User: The target is a DUF3850 domain-containing protein from Streptococcus.

Target sequence: MKKHDLKCHPQYFEAIKNGLKTFECRYNDRGFQVGDQLILREYDSQLGYSGRVLTKTVTYILSDFIGLTDNFVILSLDENSRK

Starting nanobody, numbered sequentially like the target: QVQLQESGGGLVQAGGSLRLSCAASGNTSSIYRTGWYRQAPGKERELVASIYSDGYIVYADSVKGRFTISRDNAKNTVYLQMNSLKPEDTAVYYCAALSLTRSSYRGRWIRTGSYWGQGTQVTVSS

Co-folded model of the target and the binder:
Amino acid sequence: MKKHDLKCHPQYFEAIKNGLKTFECRYNDRGFQVGDQLILREYDSQLGYSGRVLTKTVTYILSDFIGLTDNFVILSLDENSRK
Amino acid sequence: QVQLQESGGGLVQAGGSLRLSCAASGNTSSIYRTGWYRQAPGKERELVASIYSDGYIVYADSVKGRFTISRDNAKNTVYLQMNSLKPEDTAVYYCAALSLTRSSYRGRWIRTGSYWGQGTQVTVSS
């Protein structure tokens, strides 16, 4: 199990926090695997980090799909981590 | 558009207190988060404290227990009460706001802007 520290812009962070967005689309420079944890740090390009963090577990990975640019993956996120 | 005006900075002895105010005007209902940031000469700007529209509060570790952020919604004003001040708290303090709105198409938030005040100097003498 690896932990991946990722910037997450406020509009997406809020959607993930409220359970509306249950996935991440990322360039797979980290070697994401099912069971890995994403540490999503709320980050704004003008204001920087806010200090809010969400931790999510990767439950499924969509890769090598015709609609994705090469080396991008879609990571399904665990809905029931701590609220 | 949102305009932010800081006040309350000044010179204070170590161990003293100051209260900063950030008065917001314009489209204040769009404000999702208001925060205090500071920048000392030669250093990068850092978050000090922030307060979200739902009341959630974040503090930097360096100010926990000494600083308190609060909000008066009737006055559209966010406060930073700074107690037990230390020389390393010397900086220009900036108020900043992030505006986010819920999409009419349900389930999406849209970032509509970010805004900075002009800053207020806080100097803590030893």
């Amino acid at each position: 199990m690896k932990k991946h520290d990722l910037k997450c812009h406020p509009q997406y962070f809020e959607a993930i926090k409220n359970g509306l967005k249950t996935f991440e689309c990322r360039y797979n420079d980290r070697g994401f695997q099912v069971g890995d944890q994403l540490i999503l740090r709320e980050y704004d390009s003008q204001l920087g980090y806010s200090g809010r963090v969400l931790t999510k577990t990767v439950t499924y990975i969509l890769s090598d799909f015709i609609g994705l640019t090469d080396n991008f993956v879609i990571l399904s996120l665990d809905e029931n981590s701590r609220k | 558009q949102v305009q932010l005006q800081e006040s309350g900075g000044g010179l204070v002895q170590a161990g003293g207190s100051l209260r900063l105010s950030c008065a917001a005007s314009g489209n204040t209902s769009s404000i999702y988060r208001t925060g205090w940031y500071r920048q000392a000469p030669g250093k990068e700007r850092e978050l000090v404290a922030s307060i979200y529209s739902d009341g959630y509060i974040v503090y930097a570790d360096s100010v926990k227990g000494r600083f308190t952020i609060s909000r008066d919604n009737a006055k559209n004003t966010v406060y930073l009460q700074m107690n037990s001040l230390k020389p390393e708290d010397t900086a220009v303090y900036y108020c900043a706001a992030l505006s986010l709105t819920r999409s009419s198409y349900r389930g999406r938030w849209i970032r509509t802007g970010s805004y900075w005040g002009q800053g207020t100097q806080v100097t803590v003498s030893s």

All structures and binding effects here are inferred by computation, not observed in experiments.

Does the Y52F variant hold on to the target more tightly?

Reply: Seemingly yes, by prediction. In the binder's CDR2, Tyr52 hydrogen-bonds to the target's Glu42, Ser50 and Arg52. Phenylalanine gives up those bonds but still packs against target Arg52. Perhaps the hydroxyl's bonds do not repay the cost of taking it out of water. This candidate becomes the parent, the design that further substitutions build on.

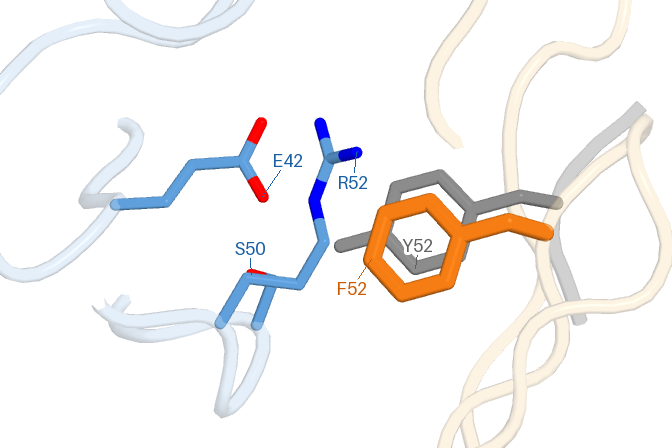
Y52F beside target Glu42, Ser50 and Arg52, with the old side chain gray, the new one orange and target residues blue. Dashes in these pictures mark polar contacts in a single prediction; the description keeps to bonds found in a majority of the models.

User: Would you expect R111T to destabilise the binder–target complex?

Reply: Yes, the complex is likely destabilised, and severely. Arg111 in the binder's CDR3 forms a salt bridge with target Asp44, and with threonine no reliable bound arrangement emerges. A short, neutral side chain presumably cannot replace that long, charged reach. The parent keeps arginine.

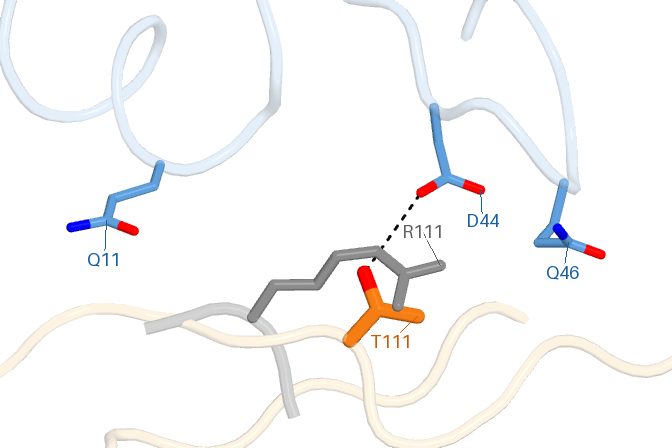
R111T with target Gln11, Asp44 and Gln46.

User: Tell me what W109Q does to affinity for the target.

Reply: It lowers predicted affinity sharply. The binder's Trp109, in CDR3, lies across target Gln11, Glu14, Ala15 and Asn18, all helical, and Leu20 in a loop. The glutamine variant cannot be placed on the target with confidence, probably because a flexible amide covers that surface poorly. Tryptophan stays.

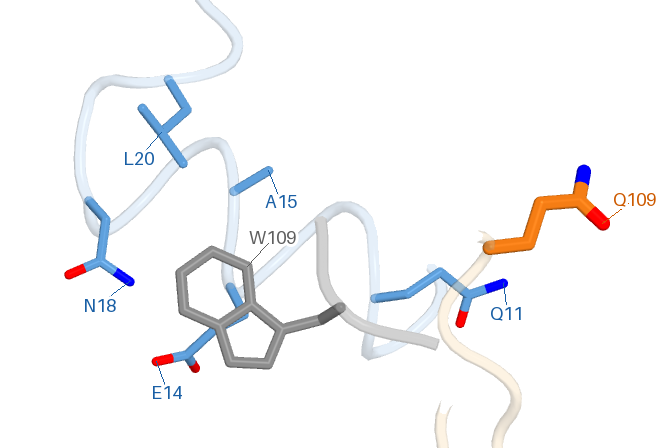
W109Q laid onto the parent's pose, with target Gln11, Glu14, Ala15, Asn18 and Leu20.

User: Should I expect S114W to leave binding to the target intact, or change it?

Reply: Expect a change, much for the worse. Ser114 in the binder's CDR3 rests against target Leu47, while the tryptophan variant yields no convincing complex. Leucine generally welcomes a nonpolar neighbour, but there may be no room for such a large ring. The substitution is dropped.

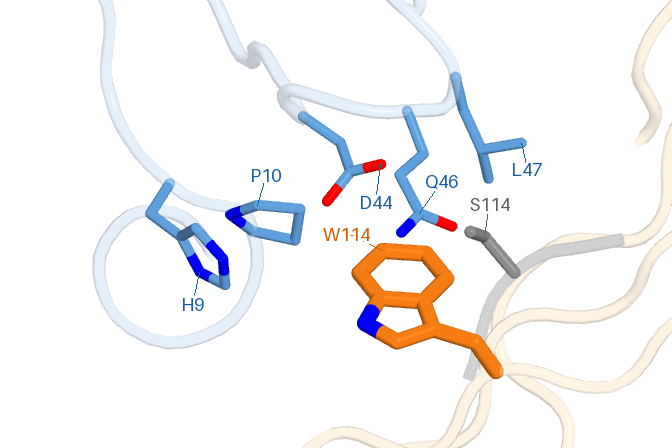
S114W with target His9, Pro10, Asp44, Gln46 and Leu47.

User: Does the W109N variant grip the target more tightly?

Reply: Seemingly not; its predicted grip loosens greatly. The binder's tryptophan spans the target patch from Gln11 to Leu20, and asparagine, like glutamine, leaves the binding position uncertain. This suggests that a small polar group is no substitute for a broad ring here. The parent is unchanged.

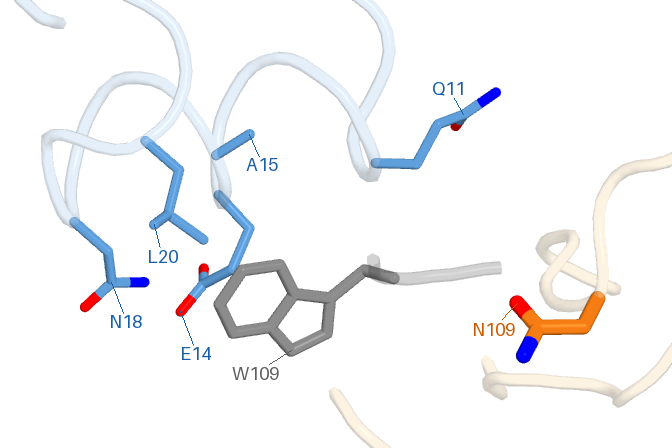
W109N laid onto the parent's pose, with target Gln11, Glu14, Ala15, Asn18 and Leu20.

User: Would you expect G107N and S114A together to destabilise the complex?

Reply: No, the complex is likely stabilised. In the binder's CDR3, position 107 only grazes target Leu20 as either glycine or asparagine. Ala114 keeps serine's contact with target Leu47 and adds Gln46. Elsewhere, binder Phe52 now packs against target Ser50, and binder Arg111 hydrogen-bonds to target Gln46.

A small nonpolar side chain plausibly fits well beside the leucine, but neither substitution can be credited alone. Both pass into the new parent.

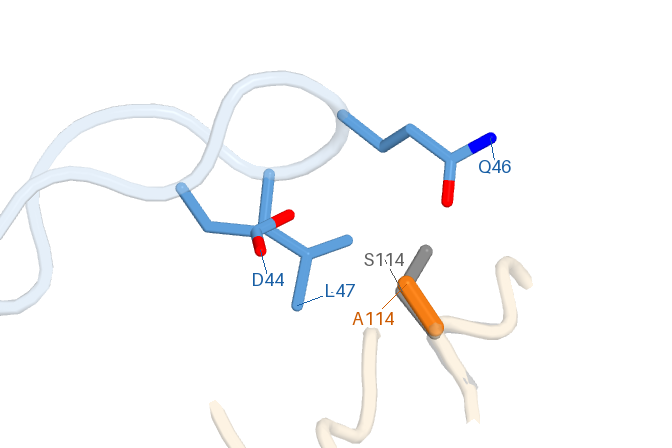
S114A with target Asp44, Gln46 and Leu47.

User: What does W109Y do to affinity?

Reply: It leaves predicted affinity about the same. Like tryptophan, the binder's Tyr109 covers target Gln11, Glu14, Ala15 and Leu20, and it replaces packing against Asn18 with a hydrogen bond. Binder Asp54 gains a salt bridge to target Lys17, while binder Tyr37 and Trp116 lose hydrogen bonds to the target backbone.

Set against the two amides, this suggests that a broad aromatic face is what counts. With no clear gain, the parent retains tryptophan.

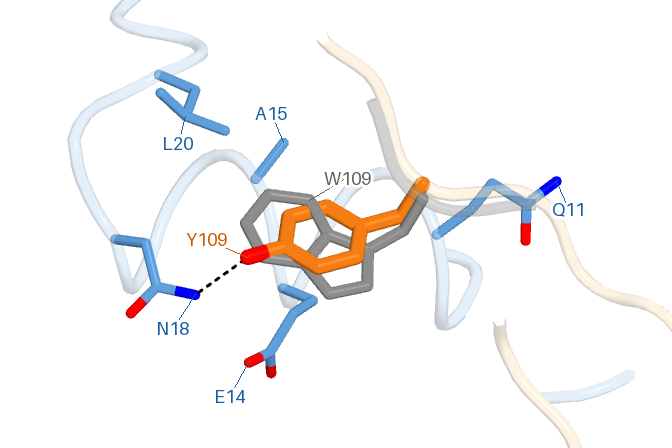
W109Y with target Gln11, Glu14, Ala15, Asn18 and Leu20.

User: Should I expect Y56D to leave binding intact, or change it?

Reply: Expect it to change for the better. Tyr56 in the binder's CDR2 simply packs against target Arg52. Aspartate keeps that contact and forms salt bridges with both Arg52 and Lys17 of the target. Nearby binder Asp54 also pairs with Lys17, though it comes close to the target's like-charged Glu14.

Matching this positive patch seems to outweigh that repulsion and some losses elsewhere, including binder Tyr37's hydrogen bond to the backbone of target Tyr49. Asp56 is carried forward.

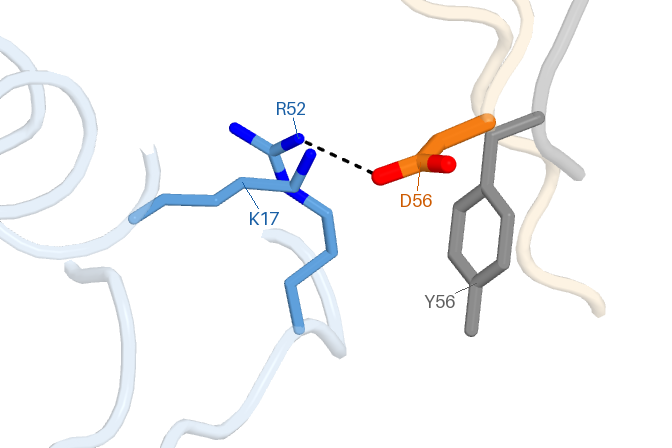
Y56D with target Lys17 and Arg52.

User: Does the R33Y variant hold the target more firmly?

Reply: Seemingly yes, in the prediction. Arg33 in the binder's CDR1 pairs with target Glu42 in the starting design, but in the parent it only packs against target Leu47 and Ser50. Tyrosine touches the same residues, possibly more comfortably than an unpaired charge does.

Binder Tyr32 also gains contact with target Pro10, and binder Ala96 with target Leu47. The binder's Tyr37 shifts its hydrogen bond from the backbone of target Leu47 to that of Tyr49. This candidate is the new parent.

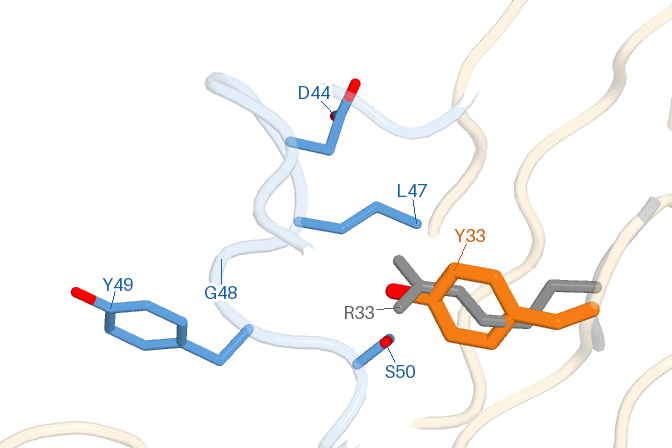
R33Y with target Asp44, Leu47, Gly48, Tyr49 and Ser50.

User: Would you expect A97S to destabilise the complex?

Reply: No, complex stability likely stays about the same. Position 97 in the binder's CDR3 only brushes target Leu47 with either side chain, so a hydroxyl probably has little to act on. Binder Leu98 and Ala114 lose contact with that leucine at no evident cost. Alanine stays.

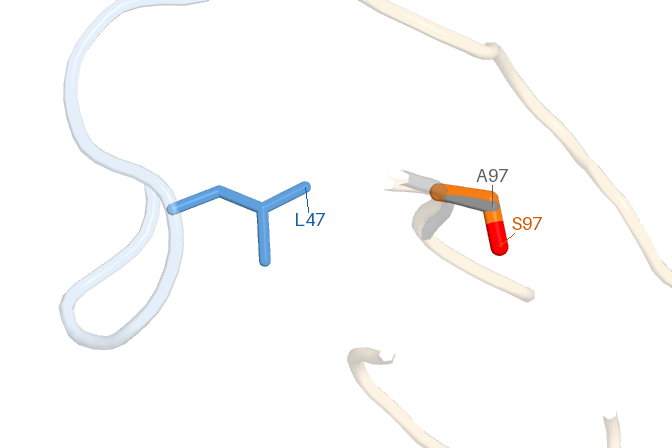
A97S with target Leu47.

User: Tell me what D54E plus R111A does to affinity.

Reply: The pair lowers predicted affinity. In the binder's CDR2, Asp54 bridges to target Lys17 and Arg52; the longer glutamate keeps only Arg52 and remains near the target's negative Glu14. In CDR3, alanine loses Arg111's salt bridge to target Asp44 and hydrogen bond to Gln46. Binder Leu100 and Trp109 also lose some packing against the target helix.

The R111T result makes the missing arginine a suspect, but the two effects cannot be separated. Neither substitution is kept.

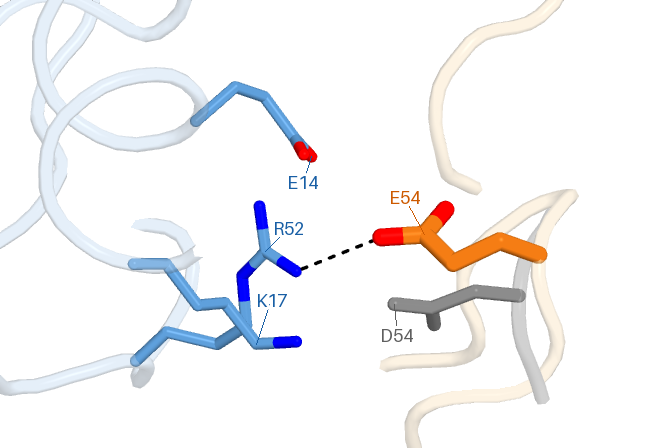
D54E with target Glu14, Lys17 and Arg52.

User: Should I expect A97M to preserve binding, or change it?

Reply: Expect binding to remain essentially intact. Despite its length, the binder's Met97 makes only the same marginal contact with target Leu47 as alanine, while binder Ala114 slips off that residue. Together with serine, this suggests that the position contributes little directly. The parent stands.

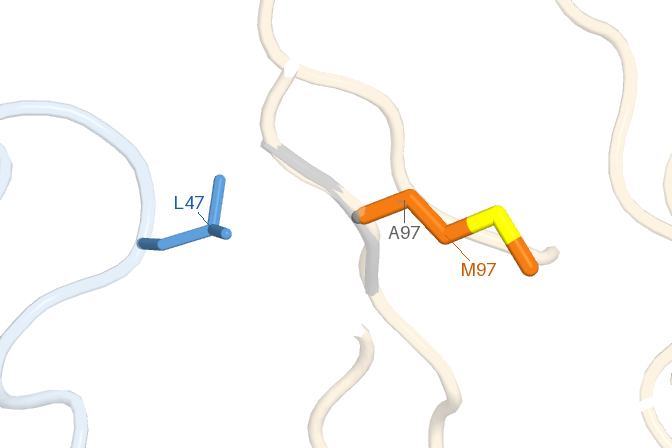
A97M with target Leu47.

User: Does the R111F variant hold on more tightly?

Reply: Seemingly not; its modelled grip loosens. The binder's arginine engages target Asp44 and Gln46, whereas phenylalanine finds no lasting contact. Binder Leu100 also loses target Pro10, and binder Trp109 loses target Ala15 and Asn18. Bulk alone apparently cannot stand in for a positive charge and hydrogen-bond donors, so Arg111 remains.

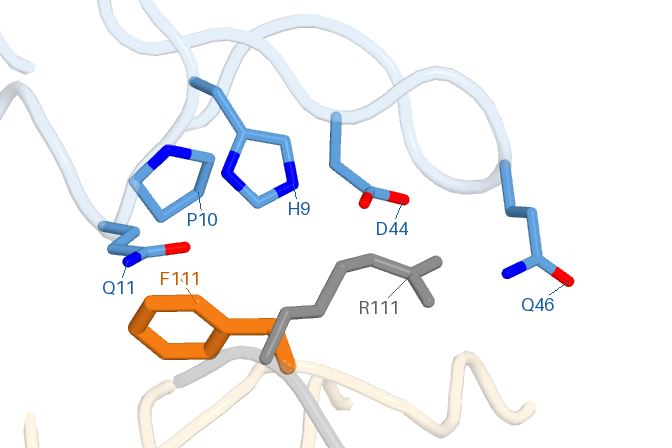
R111F with target His9, Pro10, Gln11, Asp44 and Gln46.

User: Would you expect Y32E to destabilise the complex?

Reply: No, stability likely stays similar. Tyr32 in the binder's CDR1 packs against target Pro10, Glu14 and Glu42 and hydrogen-bonds to Glu14, Glu42 and Arg52. Glutamate loses all of this and puts a negative charge near target Glu14. Binder Asp54 and Asp56 lose their bridges to target Arg52 and Lys17, respectively.

In return, binder Leu100 gains packing against target Gln11 and Glu14, and binder Asp54 is no longer close to Glu14. The contacts do not really explain so neutral an outcome. Tyrosine is retained.

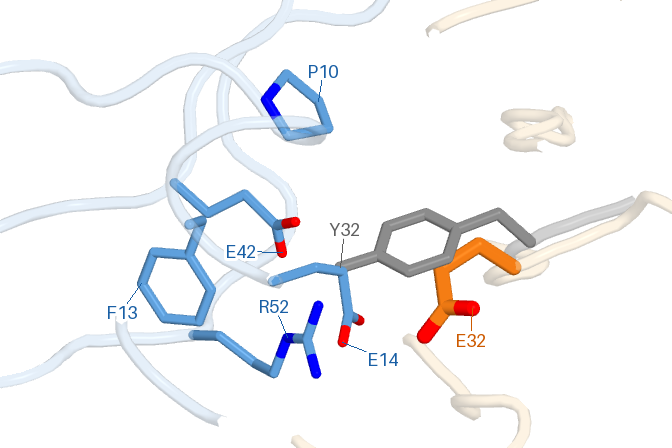
Y32E with target Pro10, Phe13, Glu14, Glu42 and Arg52.

User: What does F52Y do to affinity?

Reply: It lowers predicted affinity. The binder's Phe52 packs against target Ser50 and Arg52, and restoring the hydroxyl brings back hydrogen bonds to those residues and Glu42. However, binder Tyr32 stops packing against target Glu42, and target Arg52 loses its salt bridge with binder Asp54 and its packing with binder Asp56.

The hydroxyl may compete with its neighbours for the same partners. Again the extra hydrogen bonds do not pay off, and phenylalanine stays.

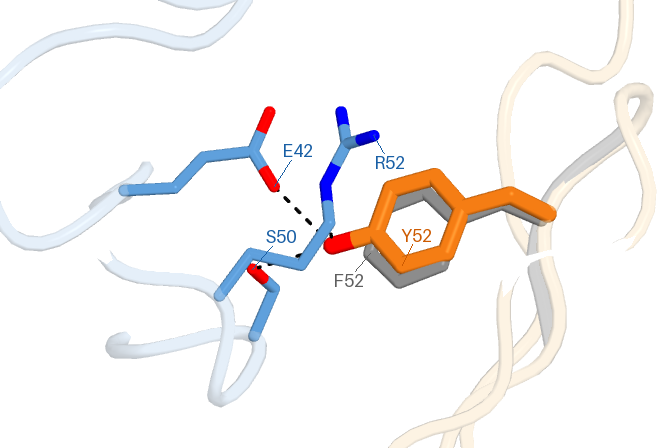
F52Y with target Glu42, Ser50 and Arg52.

User: Should I expect A96M with L98F to leave binding intact, or change it?

Reply: Expect a large change for the worse. Both sit in the binder's CDR3. Met96 touches target Leu47 as alanine does, while Phe98 keeps leucine's contacts with target Asp44 and Leu47 but loses Pro10. Further along the loop, binder Trp109 comes away from target Ala15, Asn18 and Leu20.

The added bulk may push the loop out of position, though either substitution could be responsible. Both are discarded.

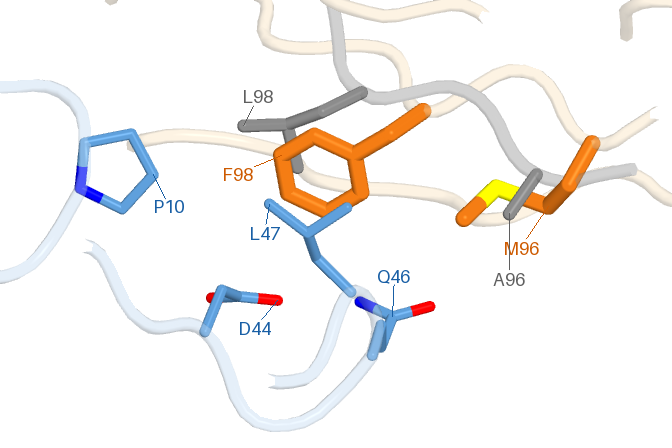
L98F and A96M with target Pro10, Asp44, Gln46 and Leu47.

User: Does the F52I variant hold on to the target more tightly?

Reply: Seemingly not; its predicted grip weakens. The binder's Ile52 keeps phenylalanine's contact with target Arg52 but loses Ser50, and binder Tyr32 loses its hold on target Pro10 and Glu42. Being nonpolar appears insufficient: a flat ring probably fills this site better than a branched chain. Phe52 is kept.

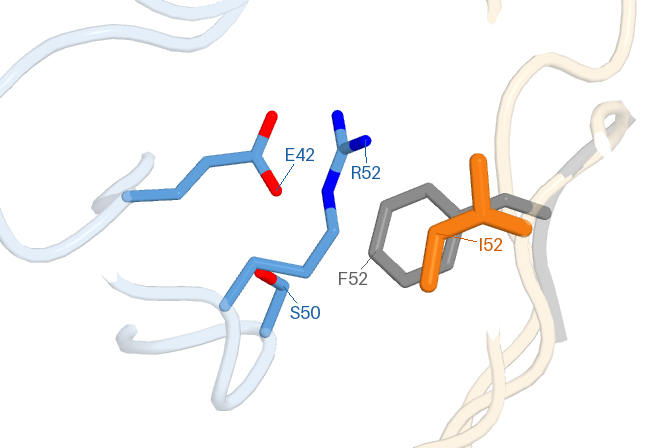
F52I with target Glu42, Ser50 and Arg52.

User: Which design is best overall?

Reply: The one carrying R33Y, Y52F, Y56D, G107N and S114A. It is predicted to bind far better than the starting nanobody, with a confidently modelled interface.

Its sequence is: QVQLQESGGGLVQAGGSLRLSCAASGNTSSIYYTGWYRQAPGKERELVASIFSDGDIVYADSVKGRFTISRDNAKNTVYLQMNSLKPEDTAVYYCAALSLTRSSYRNRWIRTGAYWGQGTQVTVSS

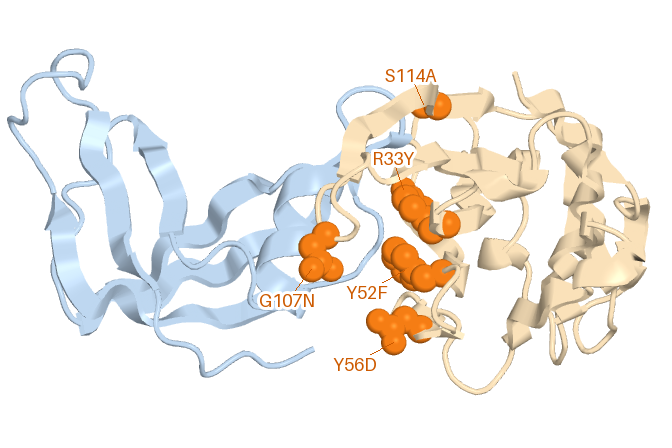
The whole final complex, with the target pale blue, the binder pale orange and side chains that differ from the start as orange spheres.

User: What does this target want from a binder?

Reply: The predictions favor two anchors in the binder's CDR3: tryptophan or tyrosine at 109, covering the target helix and Leu20, and arginine at 111, facing target Asp44 and Gln46. In CDR2, they favor phenylalanine at 52, against target Ser50 and Arg52, and aspartate at 56, which joins binder Asp54 in pairing with target Lys17 and Arg52.

Around target Leu47, they favor close packing from the binder's Tyr33, Ala96, Leu98, Ala114 and Trp116, although the benefit of Ala114 is never separated from that of Asn107. Binder position 97 tolerates serine or methionine, and 32 accepts glutamate despite tyrosine's extensive contacts.

On the binder, they argue against amides at 109, losing the arginine at 111, tyrosine or isoleucine at 52, tryptophan at 114, and enlarging 96 and 98 together.